An arginine on a helix of rabbit interleukin-4 marks the middle of this site, with a patch of leucines to one side and more arginines nearby. Its long side chain offers a binder both a hydrocarbon stem and a positively charged tip.

The target's sequence is: RRGDIILPEVIKTLNILTERKTPCTKLMIADALAVPKNTTEREAVCRAATALRQFYLHHKVSWCFKEHGELGDLRLLRGLDRNLCSMAKLSNCPGKEARQTTLEDFLDRLKTAMQEKYSKRQS

The starting design, a 73-residue helical minibinder, is: MMTTKERVEAYMEEAFEELREILKEIEDPNEAFNEFMKFADEMMDQMSKEDSDEFFLKLVDLESKGELFKAAQ

Folding the sequences together gives this model.
């Protein structure tokens, strides 16, 4: 089933991206994972996807990835956004948070969250 | 012999043709965008790295300006 392969694919993408120690992962992204305690999992995933979309669309971001020859990684980020939206079955969930974090921190925290989600599905 | 610019322009035209067909079939703009991005990814998988990088950047540029669907009209 399509739903069965999306979460593993998301985790695979996150493993690839978090293993790359690139200067561009120091760029700032909206900290959409710092959500209120009453936020549903689907809304949290949707906010993460929206933050990624806003990130890869920023001109300084695409310039950084181009300058370092790493546009393949930016393409992976766009695929991650698309897969997270599919998982959430929601789109356009802008957060109210003004706080930012590095892409590196965001991806590490997202990977942890997705791995925990996958482990619960296996039980 | 075609340049990178000429090849990418041809790829963009092919992508816009498909986007126009997608927009005829799918009313929800988020669904249309996702379907288009899937098609675009499949196109890029068949390109050289040089061509796919330039093609990707042109699509991202249009998307960032809110002009992607408009460009396909």

Structures and outcomes are computed, not measured, with binding judged by how a structure prediction model scores each variant's interface.

At the outset, the binder's second helix faces target Arg75, Arg78 and Arg82, while its third covers target Leu57, Leu71 and Leu74. Each trial alters the best design so far, called the working design.

The first trial makes Phe56Asp in the third helix, replacing a ring that rests against target Leu71, Leu74, Arg75 and Arg78. The variant is predicted to bind worse and is dropped. Aspartate forms a salt bridge with target Arg78, which probably cannot repay the lost nonpolar packing.

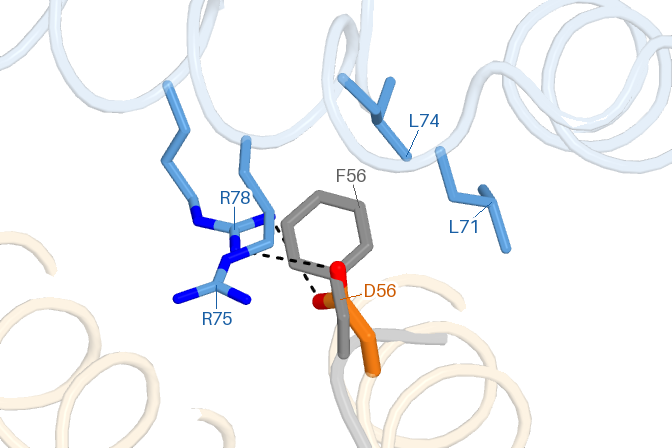
Phe56Asp is shown with the old side chain gray, the new one orange, and target Leu71, Leu74, Arg75 and Arg78 blue. Dashes in these pictures mark polar contacts in a single prediction; the text follows the consensus of the predictions, so the two can differ.

Leu62Met alters a third-helix residue with no lasting target contact. It is expected to reduce affinity, so leucine stays. Methionine makes no lasting contact either, but binder Asp41 loses its salt bridge to target Arg78 while binder Glu63 gains one, suggesting an indirect effect.

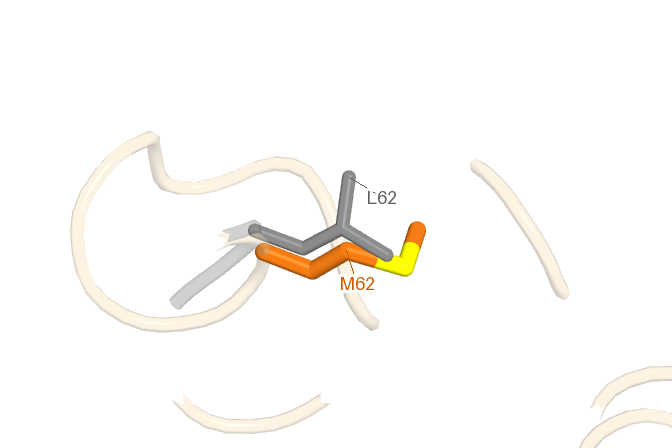
Leu62Met is shown with no target residue close enough to draw.

Ala10Leu enlarges a first-helix residue that also lacks a steady partner on the target. Predicted binding is about the same, and the change is not kept. Leucine likewise stays out of the interface, which may explain the indifference.

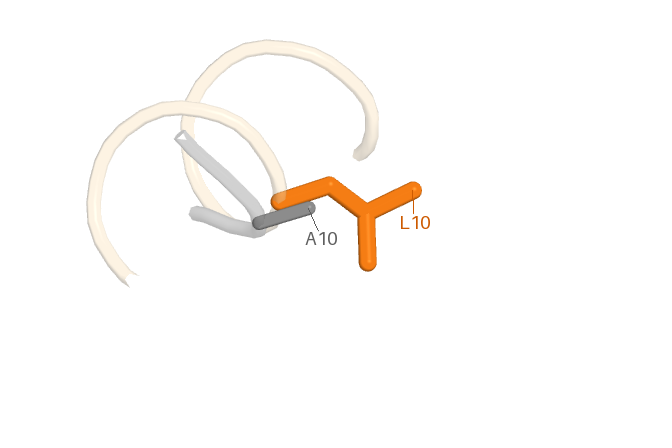
Ala10Leu appears without any target residue in range.

Asn30His and Met44Tyr come together in the second helix, where the asparagine hydrogen-bonds to target Ser91 and the methionine lies against target Arg75. The pair is predicted to be very harmful and is discarded. Both new residues keep those contacts, but binder Asp41 and Asp45 lose their salt bridges to target Arg75, and Asp41 also loses target Arg78. Either ring might be disturbing this charge network.

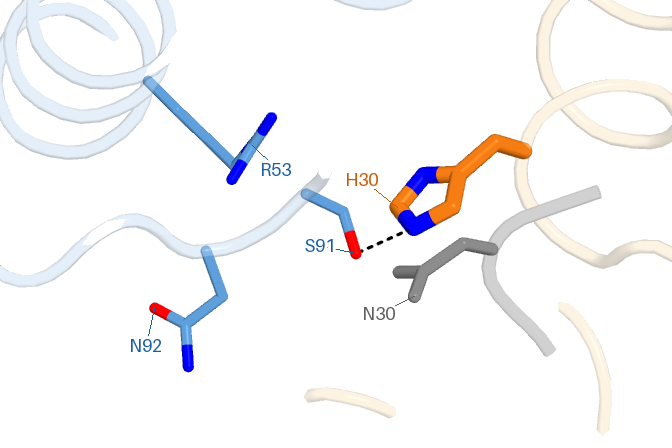
Asn30His is shown beside target Arg53, Ser91 and Asn92.

Phe56Tyr adds a hydroxyl to the binder ring lying on target Leu71, Leu74, Arg75 and Arg78. It is predicted to strengthen binding and enters the working design. The ring retains both leucines and Arg78, and gains a hydrogen bond to the backbone of the target's own Tyr56. Adding a polar link while preserving most packing plausibly helps, as may new contacts from binder Phe33 to target Arg53 and Leu57.

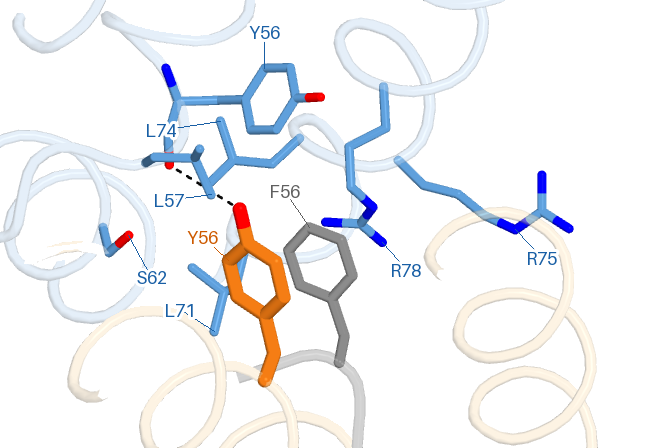
Phe56Tyr sits among target Tyr56, Leu71, Leu74, Arg75 and Arg78.

Next come Asn30Asp and Met37Ser. Binder Asn30 now hydrogen-bonds to target Arg53 and the backbone of target Ser91, while binder Met37 only grazes target Arg78 and Arg82. The result is superior by the score, and both changes carry forward. Aspartate forms a salt bridge with Arg53 and touches target Asn92, and serine hydrogen-bonds to Arg78 and Arg82. Oxygen-bearing side chains seem to suit this basic surface, though neither change can be credited alone.

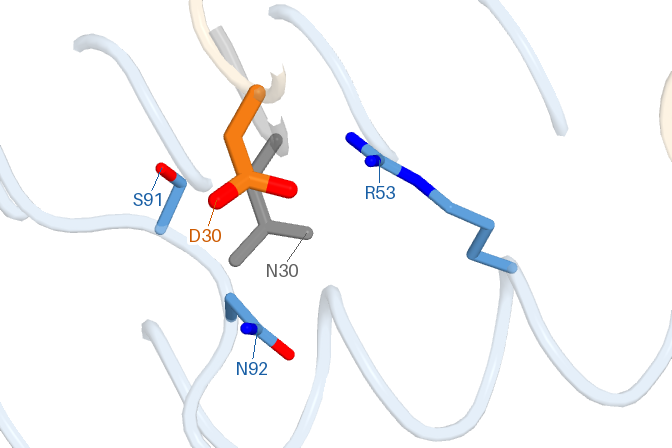
Asn30Asp is drawn with target Arg53, Ser91 and Asn92.

Val60Leu and Ser64Ala alter third-helix residues near target Leu57, which the valine leans on and the serine just brushes. Together they are predicted to weaken binding greatly, and neither is kept. The new leucine contacts target Ser62 and Leu74 instead, while alanine remains marginal. The larger side chain may fit poorly here.

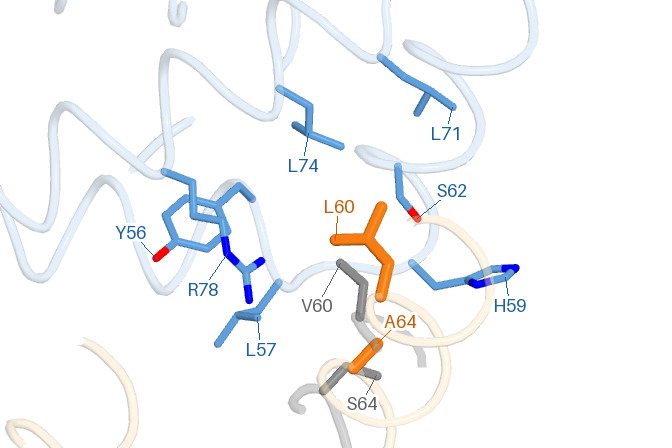
Val60Leu and Ser64Ala are shown with target residues including Leu57, His59, Ser62 and Leu74.

Asn34Tyr and Ser37Glu replace an asparagine that hydrogen-bonds to target Arg53 and touches target Arg82, and the serine bonded to target Arg78 and Arg82. This variant is inferior by the score and is set aside. Tyrosine reaches target Asp81, Arg82 and Cys85, and glutamate forms salt bridges with Arg78 and Arg82. However, the glutamate also sits near the negative Asp81, and binder Glu63 loses its bridge to Arg78, costs that may outweigh the gains.

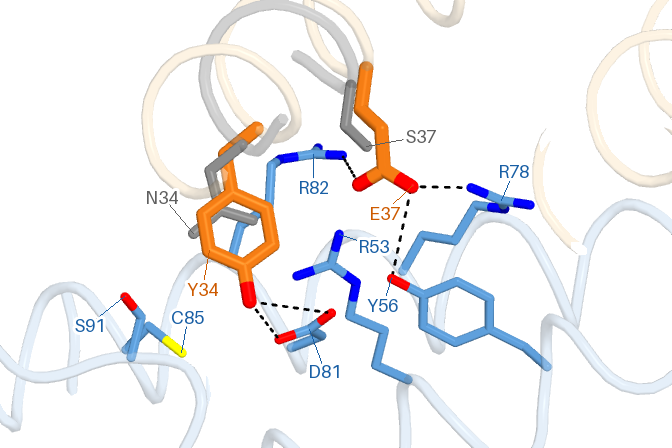
Asn34Tyr and Ser37Glu appear with target Arg53, Arg78, Asp81, Arg82 and Cys85.

Tyr56Leu is tried with Ser64Ala. At this point the binder's tyrosine lies against target Leu71, Leu74, Arg75 and Arg78, and its serine scarcely reaches target Leu57. The pair is expected to enhance affinity and joins the working design. Leucine keeps target Leu71, Leu74 and Arg78, so an aromatic ring appears unnecessary, while alanine stays peripheral. The contacts do not clearly explain the gain. Ser64Ala's presence here does suggest that Val60Leu caused the earlier drop.

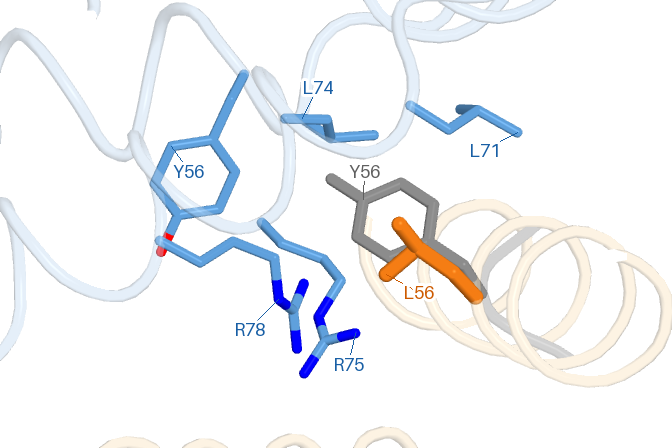
Tyr56Leu is drawn among target Tyr56, Leu71, Leu74, Arg75 and Arg78.

Asp30Gln removes the charge paired with target Arg53, and Ala64Ser restores serine where alanine skims target Leu57. The combination is predicted to be harmless but no real gain, so the working design stands. Glutamine rests on target Ser91, and serine on target Leu57. The salt bridge to Arg53 thus seems dispensable, unless the serine offsets its loss.

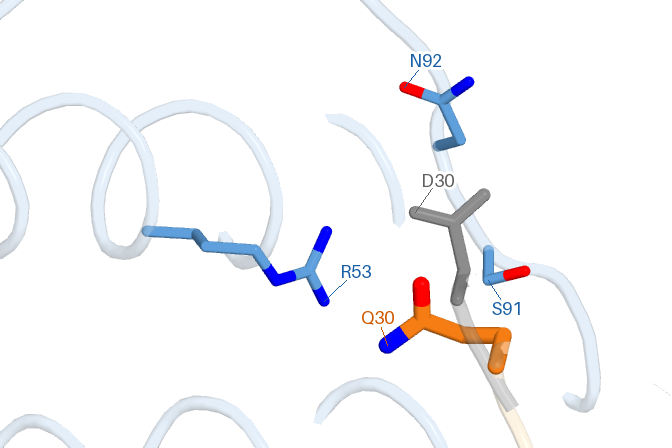
Asp30Gln is shown near target Arg53, Ser91 and Asn92.

Asp30Tyr and Glu63His replace acids that pair with target Arg53 and Arg78, respectively. The variant is predicted to bind far worse and is dropped. Tyrosine lies against target Arg53, Ser91 and Asn92, and histidine keeps glutamate's contact with target Leu57, but both salt bridges vanish. Since glutamine is tolerated at binder position 30, the lost Glu63 charge or tyrosine's bulk is the likelier cause.

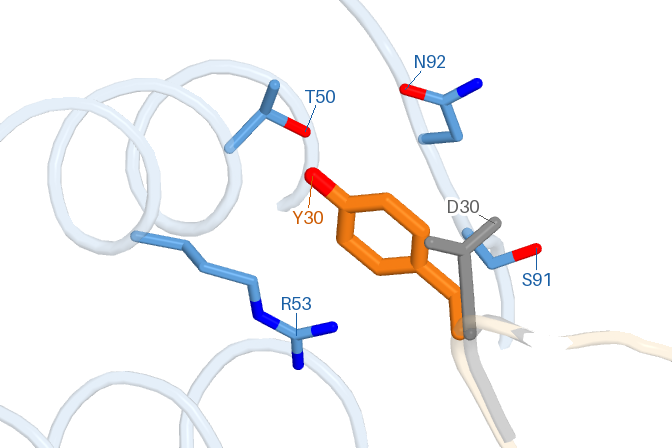
Asp30Tyr appears with target Thr50, Arg53, Ser91 and Asn92.

Glu31His and Leu57Tyr change a binder glutamate without a steady partner and a binder leucine touching target Lys66 and Leu71. Expected affinity hardly moves, and neither is adopted. Histidine stays uninvolved, while tyrosine adds contacts with target Ser62 and Trp63. Losses elsewhere, including the bridge from binder Asp30 to target Arg53, may cancel any benefit.

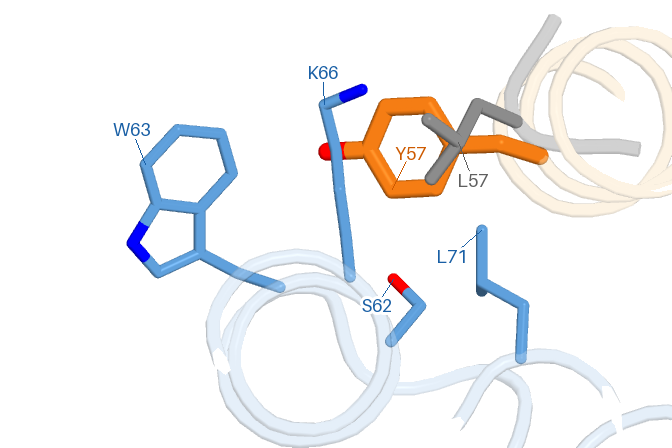
Leu57Tyr is shown against target Ser62, Trp63, Lys66 and Leu71.

Glu63Asp shortens the binder acid that touches target Leu57 and pairs with target Arg78. It is expected to reduce affinity sharply, so glutamate stays. Aspartate still meets that leucine but no longer bridges to the arginine, and binder Asp30 and Asn34 lose their bonds to target Arg53. With charge unchanged, reach is probably what matters.

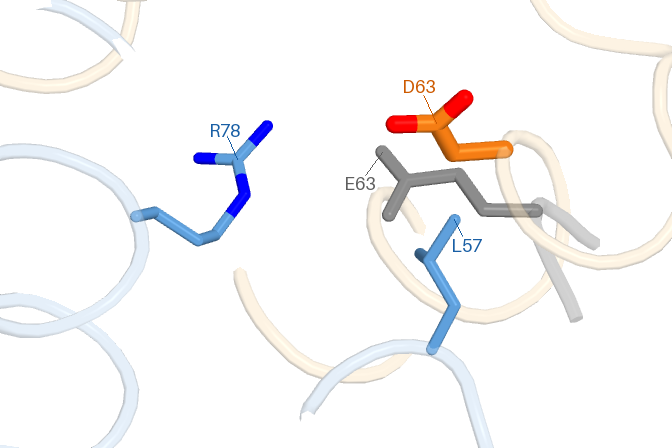
Glu63Asp is drawn with target Leu57 and Arg78.

Ser37Trp and Asp45Trp replace a serine hydrogen-bonded to target Arg82 and an aspartate paired with target Arg75. The result is far inferior by the score and is discarded. The binder cannot be placed reliably, so no new contacts can be read. Crowding and lost charge are both plausible causes.

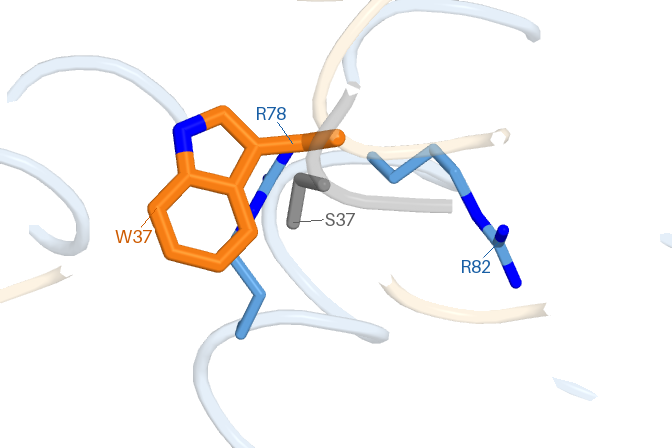
Ser37Trp is shown with target Arg78 and Arg82.

Met44Asp and Val60Leu alter the methionine resting on target Arg75 and a valine now in only faint contact with target Tyr56, Ser62, Leu74 and Arg78. They are predicted to weaken binding greatly and are not kept. Aspartate pairs with Arg75 and leucine presses against target Tyr56, Leu74 and Arg78, but binder Ser37 loses its hold on target Arg82. Leucine may be shifting the binder, although it is never tested alone.

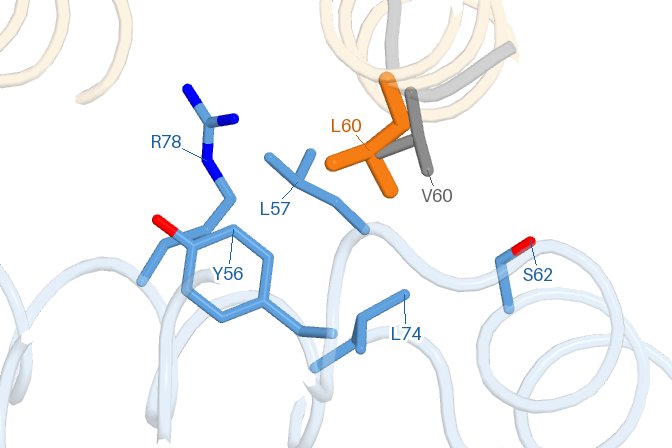
Val60Leu appears among target Tyr56, Leu57, Ser62, Leu74 and Arg78.

Met44Glu and Asp45Glu change neighbours that meet target Arg75 through packing and a salt bridge, respectively. The pair is predicted to be very harmful, leaving the working design in place. Binder Glu44 and Asp53 now bridge to Arg75, but binder Glu45 has no steady contact and binder Asp41 loses that arginine. The new pairings seem a poor substitute for the original arrangement.

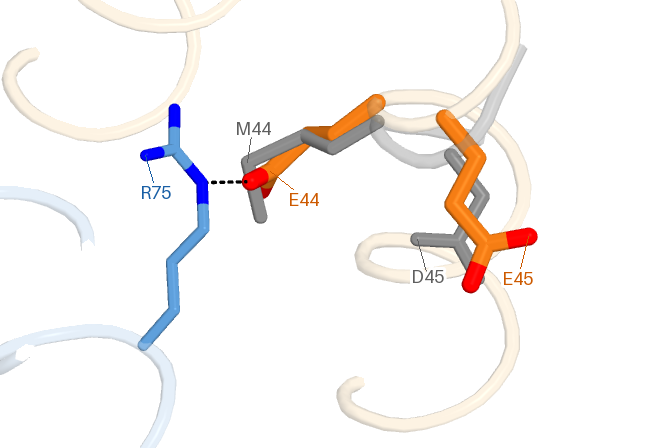
Met44Glu and Asp45Glu are shown beside target Arg75.

The best design overall comes from the Tyr56Leu and Ser64Ala trial and differs from the start by Asn30Asp, Met37Ser, Phe56Leu and Ser64Ala. It is predicted to bind far better than the start, with a confidently modelled interface.

Its sequence is: MMTTKERVEAYMEEAFEELREILKEIEDPDEAFNEFSKFADEMMDQMSKEDSDEFLLKLVDLEAKGELFKAAQ

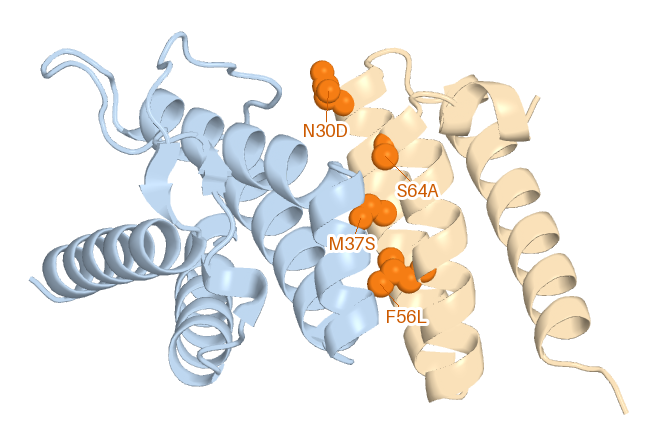
The final complex shows the target pale blue, the binder pale orange, and side chains that differ from the start as orange spheres.

Against this target, the predictions favor a binder with well-placed acids facing the arginines and nonpolar side chains covering the leucines. On the binder's second helix, Asp41 pairs with target Arg75 and Arg82, while Asp45 and Met44 also hold Arg75. A small polar residue at position 37 suits target Arg82, and aspartate at 30 suits target Arg53, though glutamine appears acceptable. On the binder's third helix, position 56 wants hydrophobic packing against target Leu71, Leu74 and Arg78, which leucine supplies with binder Leu57 alongside. Position 63 wants glutamate's reach to target Arg78.

The predictions disfavor aspartate at binder positions 56 and 63, and methionine at 62. Less certainly, because these changes come in pairs, they also argue against rings at 30, large residues at 37, leucine at 60, and replacing Met44 or Asp45.